The target is a MutT/nudix protein from the Pseudomonas syringae group. Its binding site consists mostly of β-strands and neighbouring loops, where hydrophobic side chains lie among lysines and arginines.

Target sequence: MKQRATVICKRDGQVLYVRKPKSRWALPGGKIEAGETPFQAAVRELCEETGLENLDLLYLAVYEKGEVTHYVFTTQVPASSEPSPQTNGLRPTISGP

The starting design is an 88-residue minibinder with this sequence: VSEEDMEEFKRLYPFLIPGEEDGEGVEDYLWATPSEMYRRQLREIKEEGVTEDGLRWAIETLRDSREEAKREDPELFKELVELVRENQ

A model of the two together, with the target as the first chain:
């Protein structure tokens, strides 16, 4: 059974979503590695995917979908903490003023 | 963590799709309300021409959040139902 950690990052009534190459928008998260707790994986994946660190992650739920078990965490992101895409060979897709 | 937080989760985050098993990295990020994200994802699927992957996303979203989606965003719910009905 596959196990993944997922994080709901909230700020000002909004939630952070990420998009990986050839993928739909999704909550930050990833596979729990051998020797990791779900909490450790959540922290690691959040940092790897968004650069967000030093957040107080709270365990929310376990959620099963298909053959995957998701350990879901929630956190509040201060306005001073801005995520950065952790890109690897990607084209810029951001459009902005 | 409370039962109220769990209900909020079920209501607002039904597209908790299993993350990429082996994603290389994040190409972009976005802050949005759950409703805004659902609408963005639906728009992108329609612009692609409703592939099998896009249809699967819509079916799973309806399955996972039917009651909550209908209550929270009736127009989005209607669009999801219509997309699934038209492409089966």
């Amino acid at each position: 059974m596959k196990q993944r950690a997922t994080v709901i990052c909230k700020r000002d009534g909004q939630v952070l979503y990420v998009r990986k190459p050839k993928s739909r928008w999704a909550l930050p998260g990833g596979k729990i590695e051998a020797g990791e707790t779900p909490f450790q994986a959540a922290v690691r994946e959040l940092c790897e995917e968004t650069g967000l660190e030093n957040l107080d992650l709270l365990y929310l739920a376990v959620y099963e979908k298909g053959e995957v078990t998701h350990y879901v965490f929630t956190t509040q992101v201060p306005a001073s903490s801005e995520p950065s895409p952790q890109t690897n060979g990607l084209r810029p897709t951001i459009s902005g003023p | 963590v409370s039962e109220e937080d769990m209900e909020e989760f079920k209501r607002l985050y039904p597209f908790l799709i299993p993350g990429e098993e082996d994603g290389e990295g994040v190409e972009d990020y976005l802050w949005a309300t759950p409703s805004e994200m659902y609408r963005r994802q639906l728009r992108e699927i329609k612009e692609e021409g409703v592939t099998e992957d896009g249809l699967r996303w819509a079916i799973e979203t309806l399955r996972d959040s039917r009651e909550e989606a209908k209550r929270e965003d009736p127009e989005l719910f209607k669009e999801l139902v219509e997309l699934v009905r038209e492409n089966q």

Binder residues 27–32 form a strand that pairs with the backbone of target Val15, Tyr17 and Arg19. The binder's first helix and following loop lie against target Leu60, Tyr63 and His70, and its second helix meets target Arg24 and Trp25.

All structures and binding effects here are computed, not measured. Each variant is made from, and compared with, the best design so far, called the incumbent.

## Variant 1

With arginine in place of Glu8, phenylalanine in place of Leu30 and aspartate in place of Glu48, the modelled interface is likely as good as the incumbent's. Positions 8 and 48 lose their salt bridges to target Lys10 and Arg24. Phe30 adds packing against target Tyr17, and binder Asp53 gains a backbone hydrogen bond to target Arg24, which may compensate. The starting design stays.

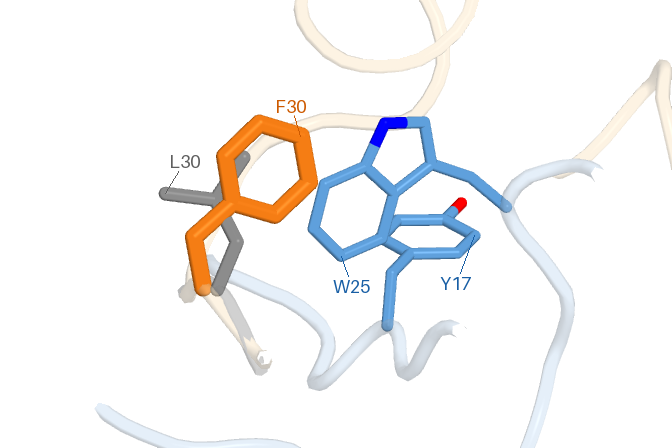
Phenylalanine (orange) in place of Leu30 (gray), with target Tyr17 and Trp25 (blue). Only one of the repeated predictions is pictured each time, with dashes for its possible hydrogen bonds; some don't hold up in repeat predictions, and the text doesn't count them.

## Variant 2

Tyrosine in place of each of Gly19, Met37 and Asp64 is predicted to leave binding about unchanged. Tyr37 rests against target Tyr17 and Trp25 as methionine did, suggesting room for a ring. Position 19 loses its backbone hydrogen bond to target Arg4, and position 64 its salt bridge to target Lys65. None of the tyrosines is kept.

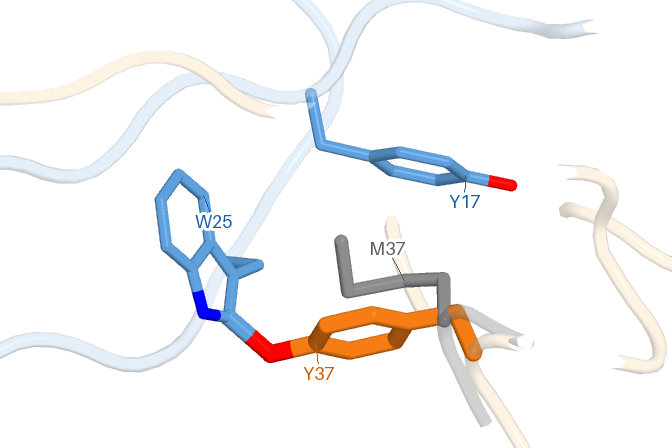
Tyrosine in place of Met37, beside target Tyr17 and Trp25.

## Variant 3

Next to the incumbent, the variant with glutamine in place of Glu27, methionine in place of Pro34 and histidine in place of Glu44 is predicted to bind far worse. It has no reliable bound structure and is dropped. Both glutamates formed salt bridges with target Arg19, while Pro34 only grazed target Tyr17. Removing both charges or replacing the proline could each be responsible.

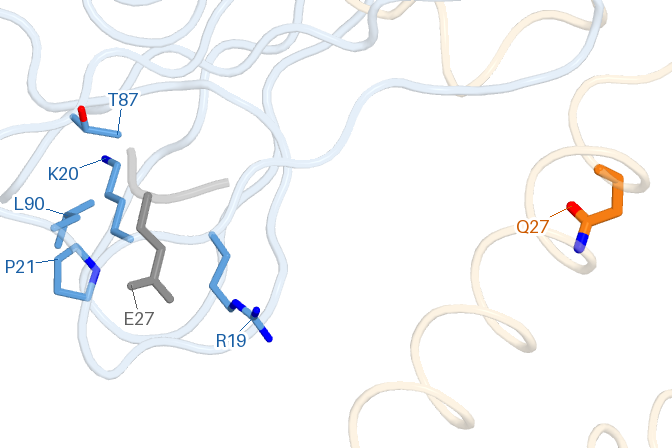
Glutamine in place of Glu27, overlaid on the earlier pose, with target Arg19, Lys20 and Pro21.

## Variant 4

The variant with leucine in place of Asp5 and arginine in place of both Trp31 and Ile45 is expected to bind far less avidly than the incumbent. It cannot be placed with confidence and is discarded. Trp31 covered a broad patch including target Val15, Leu16, Val77 and Pro83, which probably suits a charge poorly. However, Arg45 might also repel target Arg24, which isoleucine contacted, and no mutation is isolated.

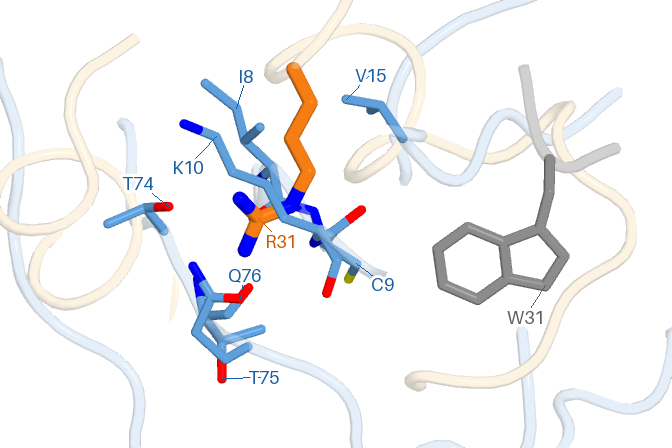
Arginine in place of Trp31, overlaid on the earlier pose, with target Cys9, Lys10 and Val15.

## Variant 5

With tyrosine in place of Pro34, predicted affinity decreases sharply. No dependable complex emerges, and proline stays. Its faint contact with target Tyr17 does not explain so large a loss. Proline may set the backbone where the binder's strand gives way to its second helix, or a bulky replacement may not fit.

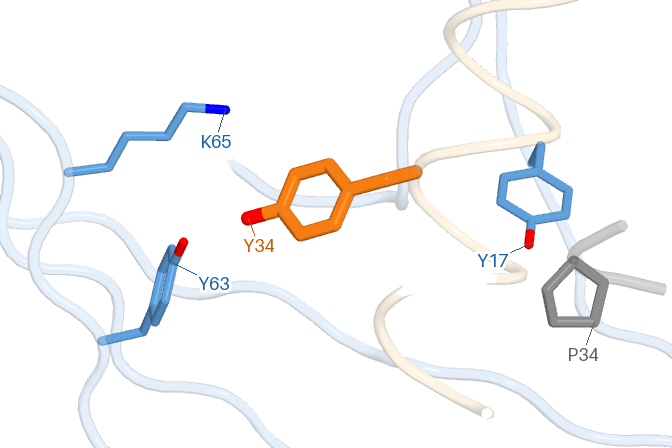
Tyrosine in place of Pro34, overlaid on the earlier pose, with target Tyr17, Tyr63 and Lys65.

## Variant 6

With tryptophan in place of Glu27, phenylalanine in place of Leu30 and tyrosine in place of Glu48, computed affinity turns out about unchanged. Trp27 trades a salt bridge for packing along target Arg19, Lys20 and Pro21, and both strand positions keep their backbone pairing. Target Arg24 loses its salt bridges to binder positions 48 and 53, perhaps offset by binder Leu12 settling against target Tyr17 and Leu27. The incumbent stands.

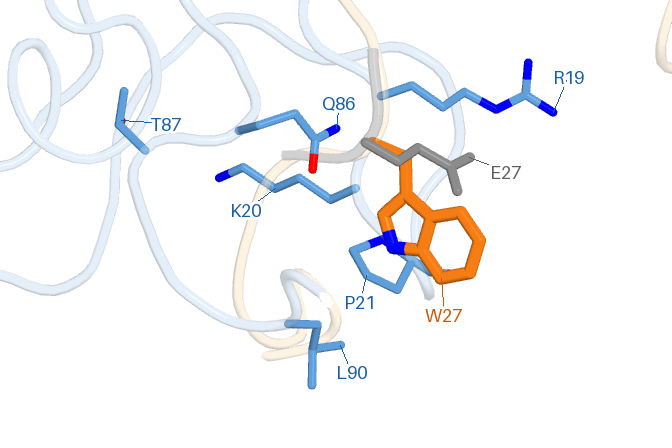
Tryptophan in place of Glu27, with target Arg19, Lys20 and Pro21.

## Variant 7

With alanine in place of Glu21 and asparagine in place of Asp28, the modelled interface is likely on a par with the incumbent's. Position 21, previously almost out of contact, gains backbone hydrogen bonds to target Arg4 and Lys20. Asn28 still pairs with target Arg19 but no longer rests on target Trp25. These changes appear to cancel, and neither mutation is kept.

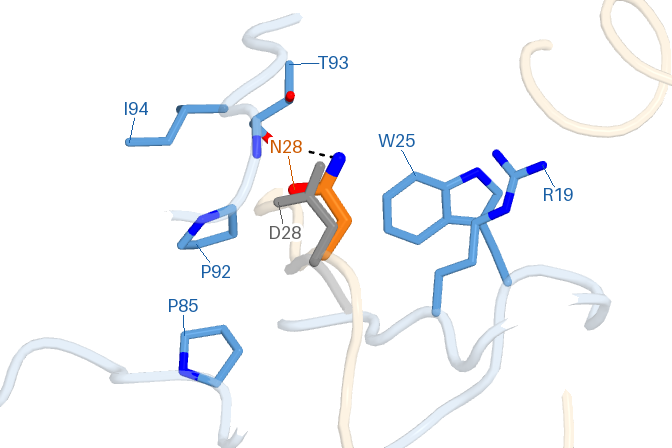
Asparagine in place of Asp28, with target Arg19 and Trp25.

## Variant 8

Glutamine in place of Glu21, with lysine in place of Arg63, is predicted to make little difference to binding. Gln21 gains a backbone hydrogen bond to target Arg4 and touches target Ser23, while position 63 loses a marginal contact with target Lys65. The added loop contacts bring no evident benefit, so the incumbent remains.

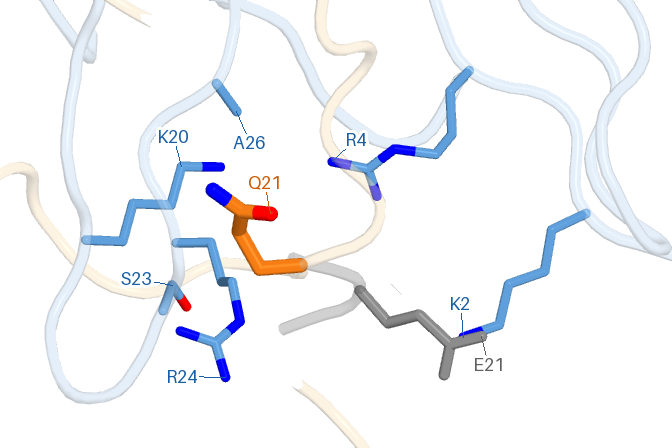
Glutamine in place of Glu21, with target Arg4 and Ser23.

## Variant 9

Next to the incumbent, the variant with arginine in place of Leu16, leucine in place of Glu24 and methionine in place of Ile45 is predicted to bind about equally well. Position 16 leaves target Leu27 and Tyr63 for His70, and position 45 disengages from target Arg24. Leu24 reaches target Pro21 and binder Phe15 pairs with the backbone of target Leu27, possibly making up the difference. The variant is set aside.

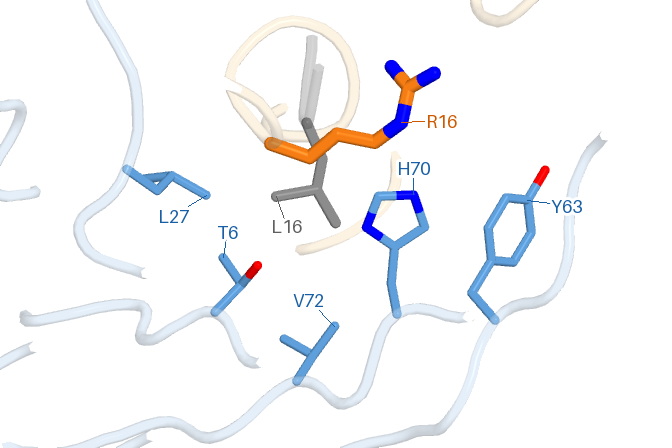
Arginine in place of binder Leu16, with target Leu27, Tyr63 and His70.

## Variant 10

The variant with serine in place of Pro18 and phenylalanine in place of Pro34 is expected to bind much less avidly than the incumbent. Its placement is uncertain, and it is dropped. Pro18 lay against target Lys65 and His70, and its loss may contribute, but variant 5 suggests that an aromatic ring at position 34 could suffice.

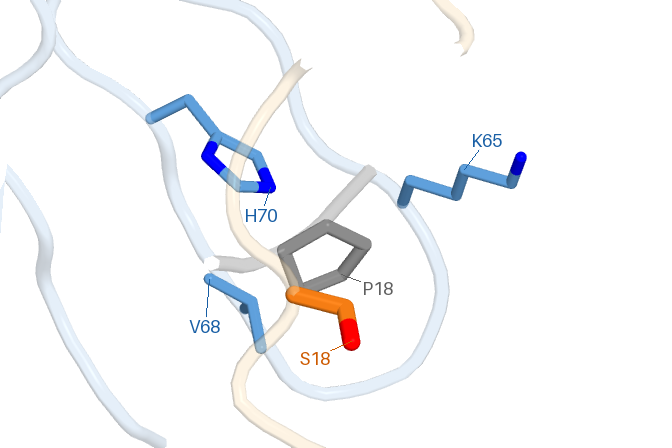
Serine in place of Pro18, with target Lys65, Val68 and His70.

## Variant 11

With alanine in place of Leu30, predicted affinity holds. Alanine preserves both the backbone hydrogen bond to target Tyr17 and the contact with target Trp25. Phenylalanine does likewise in variants 1 and 6, so the backbone probably matters more here than side-chain size. Leucine is retained.

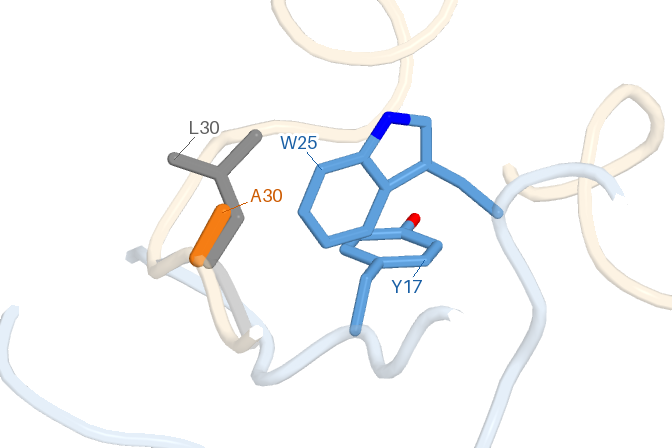
Alanine in place of Leu30, with target Tyr17 and Trp25.

## Variant 12

With leucine in place of Pro34, glutamate in place of Asp53 and lysine in place of Arg63, computed affinity turns out far lower. The variant yields no trustworthy complex and is discarded. The salt bridge from position 53 to target Arg24 may be disturbed, although the charge is conserved. Losing Pro34 is the likelier cause, since every variant lacking it fares similarly.

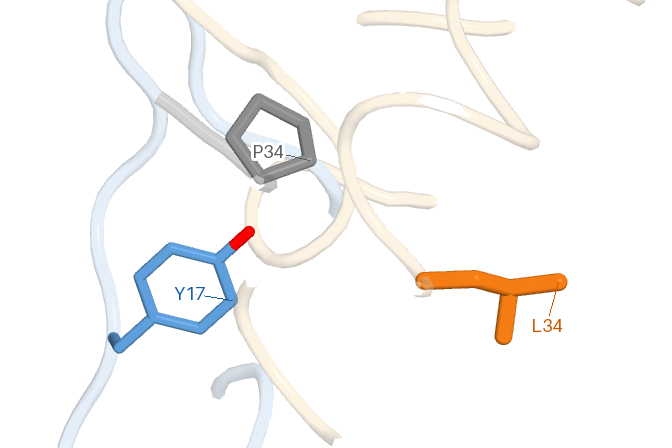
Leucine in place of Pro34, overlaid on the earlier pose, with target Tyr17.

## Variant 13

With lysine in place of Tyr13, the modelled interface is likely far better than the incumbent's. Tyrosine made no lasting contact, whereas lysine lies against target Tyr63 and forms a backbone hydrogen bond to target Lys65. Nearby, binder Asp5 gains a salt bridge to target Lys10, binder Leu12 meets target Tyr17, and binder Phe15 pairs with the backbone of target Leu27. Lysine forms no salt bridge with the target, so its slim, flexible chain may instead help the first helix and loop seat more closely. This variant becomes the incumbent.

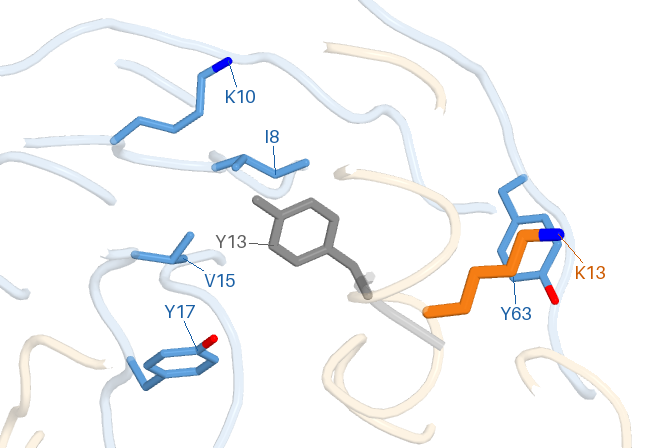
Lysine in place of Tyr13, with target Lys10, Tyr17 and Tyr63.

## Variant 14

Aspartate in place of Glu44 is predicted to leave binding essentially unchanged. The shorter acid keeps the salt bridge to target Arg19 and the hydrogen bond to target Trp25, suggesting that either length can deliver the carboxylate. The incumbent keeps glutamate.

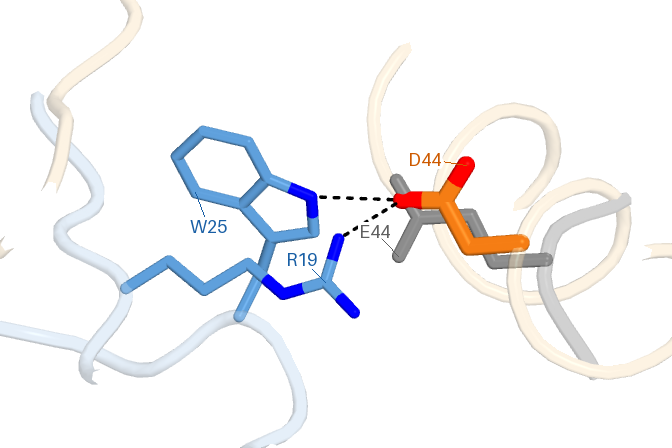
Aspartate in place of Glu44, with target Arg19 and Trp25.

## Variant 15

Next to the incumbent, the variant with tyrosine in place of Phe9 and phenylalanine in place of Tyr29 is predicted to bind about as well. Phe29 reaches additional target residues, including Val18, Pro92 and Ile94. Position 9 loses touch with target Ile8 and Tyr63, and binder Lys13 loses its hydrogen bond to target Lys65. The effects may balance, and neither mutation is adopted.

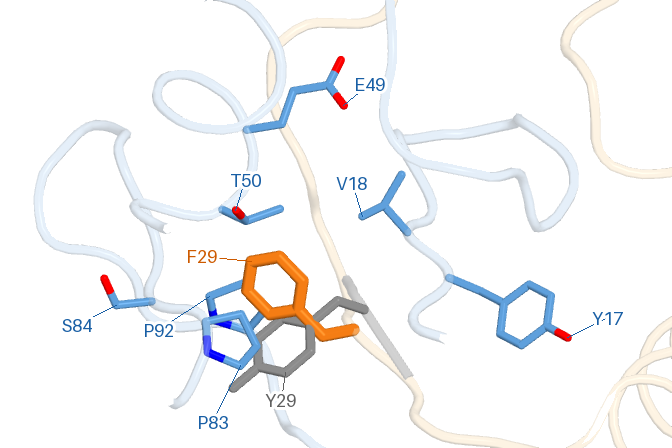
Phenylalanine in place of Tyr29, with target Val18, Pro83 and Pro92.

## Variant 16

The variant with proline in place of both Ile17 and Gly25 is expected to bind more avidly than the incumbent. Pro17 keeps isoleucine's contacts with target Ala26 and His70 and adds target Arg4. Pro25 rests on target Thr87, whereas glycine only brushed target Lys20 and Pro21. Binder Pro18 also gains backbone pairing with target Glu67. Proline restricts backbone motion and may hold this loop in a suitable shape, though neither mutation can be credited alone. Both are carried forward.

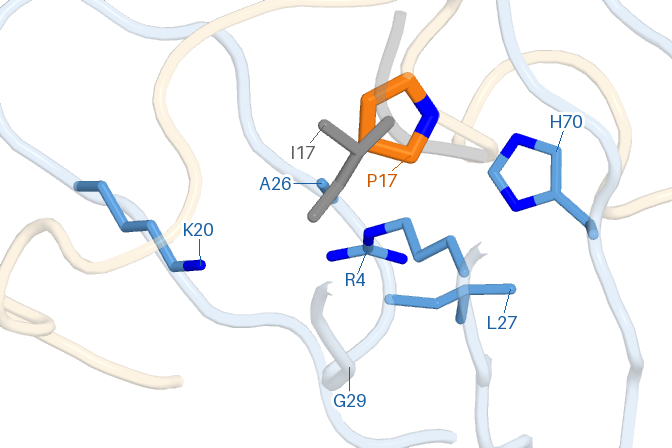
Proline in place of Ile17, with target Arg4, Ala26 and His70.

## Variant 17

With isoleucine in place of Val1, predicted affinity holds steady. Both side chains touch target Leu60, and an extra carbon at the end of the chain appears to add nothing. Valine stays.

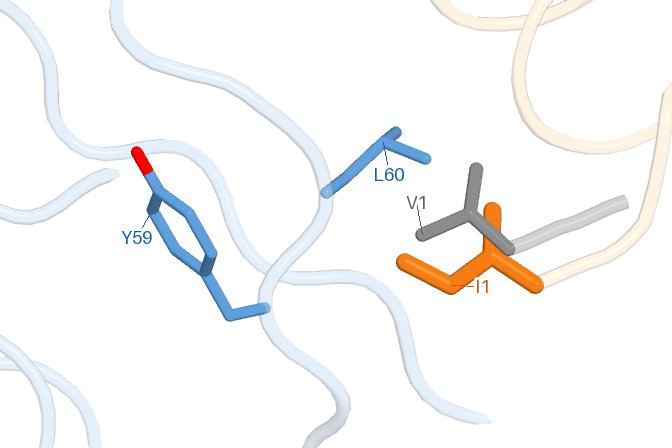
Isoleucine in place of Val1, with target Tyr59 and Leu60.

## Variant 18

With leucine in place of Glu8, glycine in place of Ala32 and valine in place of Ala69, computed affinity turns out higher. Leu8 gives up the salt bridge to target Lys10 but still lies along it, and adds target Ile8 and Val15, which plausibly suit a nonpolar partner. Gly32 keeps its pairing with target Val15 and exchanges packing on target Tyr17 for a backbone hydrogen bond. Position 69 remains out of steady contact, while binder Asp5 gains a hydrogen bond to target Thr74. The contributions cannot be separated, and all three mutations enter the incumbent.

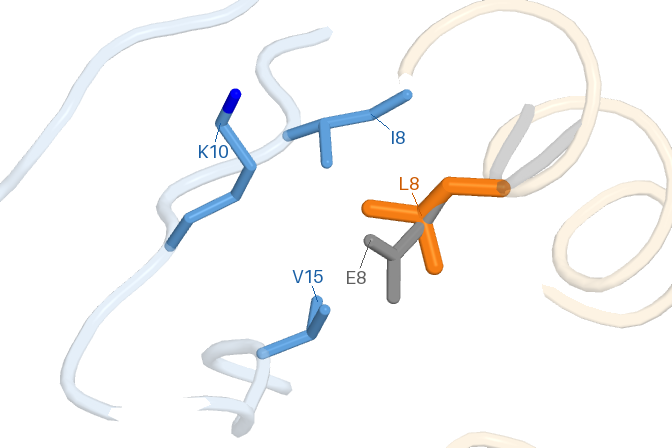
Leucine in place of Glu8, with target Ile8, Lys10 and Val15.

## Variant 19

With isoleucine in place of Leu8, tyrosine in place of Phe15 and serine in place of Asp53, the modelled interface is likely worse than the incumbent's. Isoleucine, branched closer to the backbone, scarcely reaches target Ile8, Lys10 and Val15, which leucine covered. Ser53 reduces a salt bridge with target Arg24 to a hydrogen bond, while Tyr15 preserves phenylalanine's contacts. Looser packing at position 8 and the lost charge are both plausible causes. The variant is dropped.

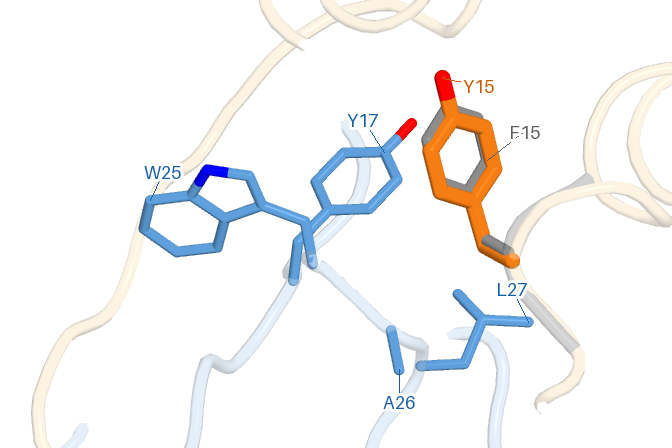
Tyrosine in place of Phe15, with target Tyr17, Ala26 and Leu27.

## Final design and target preferences

The best design is variant 18, which has a confidently modelled interface and is predicted to bind far better than the start. It carries the new residues Leu8, Lys13, Pro17, Pro25, Gly32 and Val69.

Final sequence: VSEEDMELFKRLKPFLPPGEEDGEPVEDYLWGTPSEMYRRQLREIKEEGVTEDGLRWAIETLRDSREEVKREDPELFKELVELVRENQ

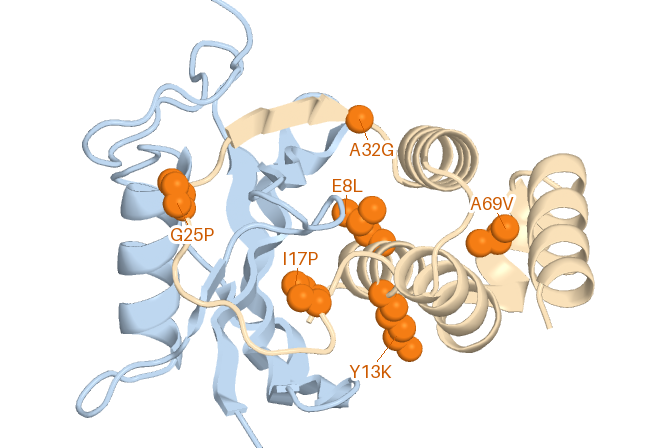
The final complex, with the target pale blue, the binder pale orange and side chains that differ from the start as orange spheres.

The predictions favor a binder whose strand pairs with target Val15, Tyr17 and Arg19. Binder positions 27, 28 and 30 keep that pairing with other side chains, while aromatic residues at 29 and 31 cover the surface around target Leu16 and Pro83. In the first helix, nonpolar Leu8, Phe9 and Leu12 surround target Ile8, and lysine at position 13 gives the only large gain traced to a single mutation. The following loop benefits from prolines at 17 and 25, tested together.

Acidic side chains at binder positions 5, 44, 48, 53 and 64 complement target Lys10, Arg19, Arg24 and Lys65, although several salt bridges disappear in variants with no net predicted cost. The predictions argue most clearly against a large side chain in place of Pro34, despite its slight contact with the target. They also caution against arginine at position 31 and isoleucine at position 8, with less certainty because each appears only alongside other mutations.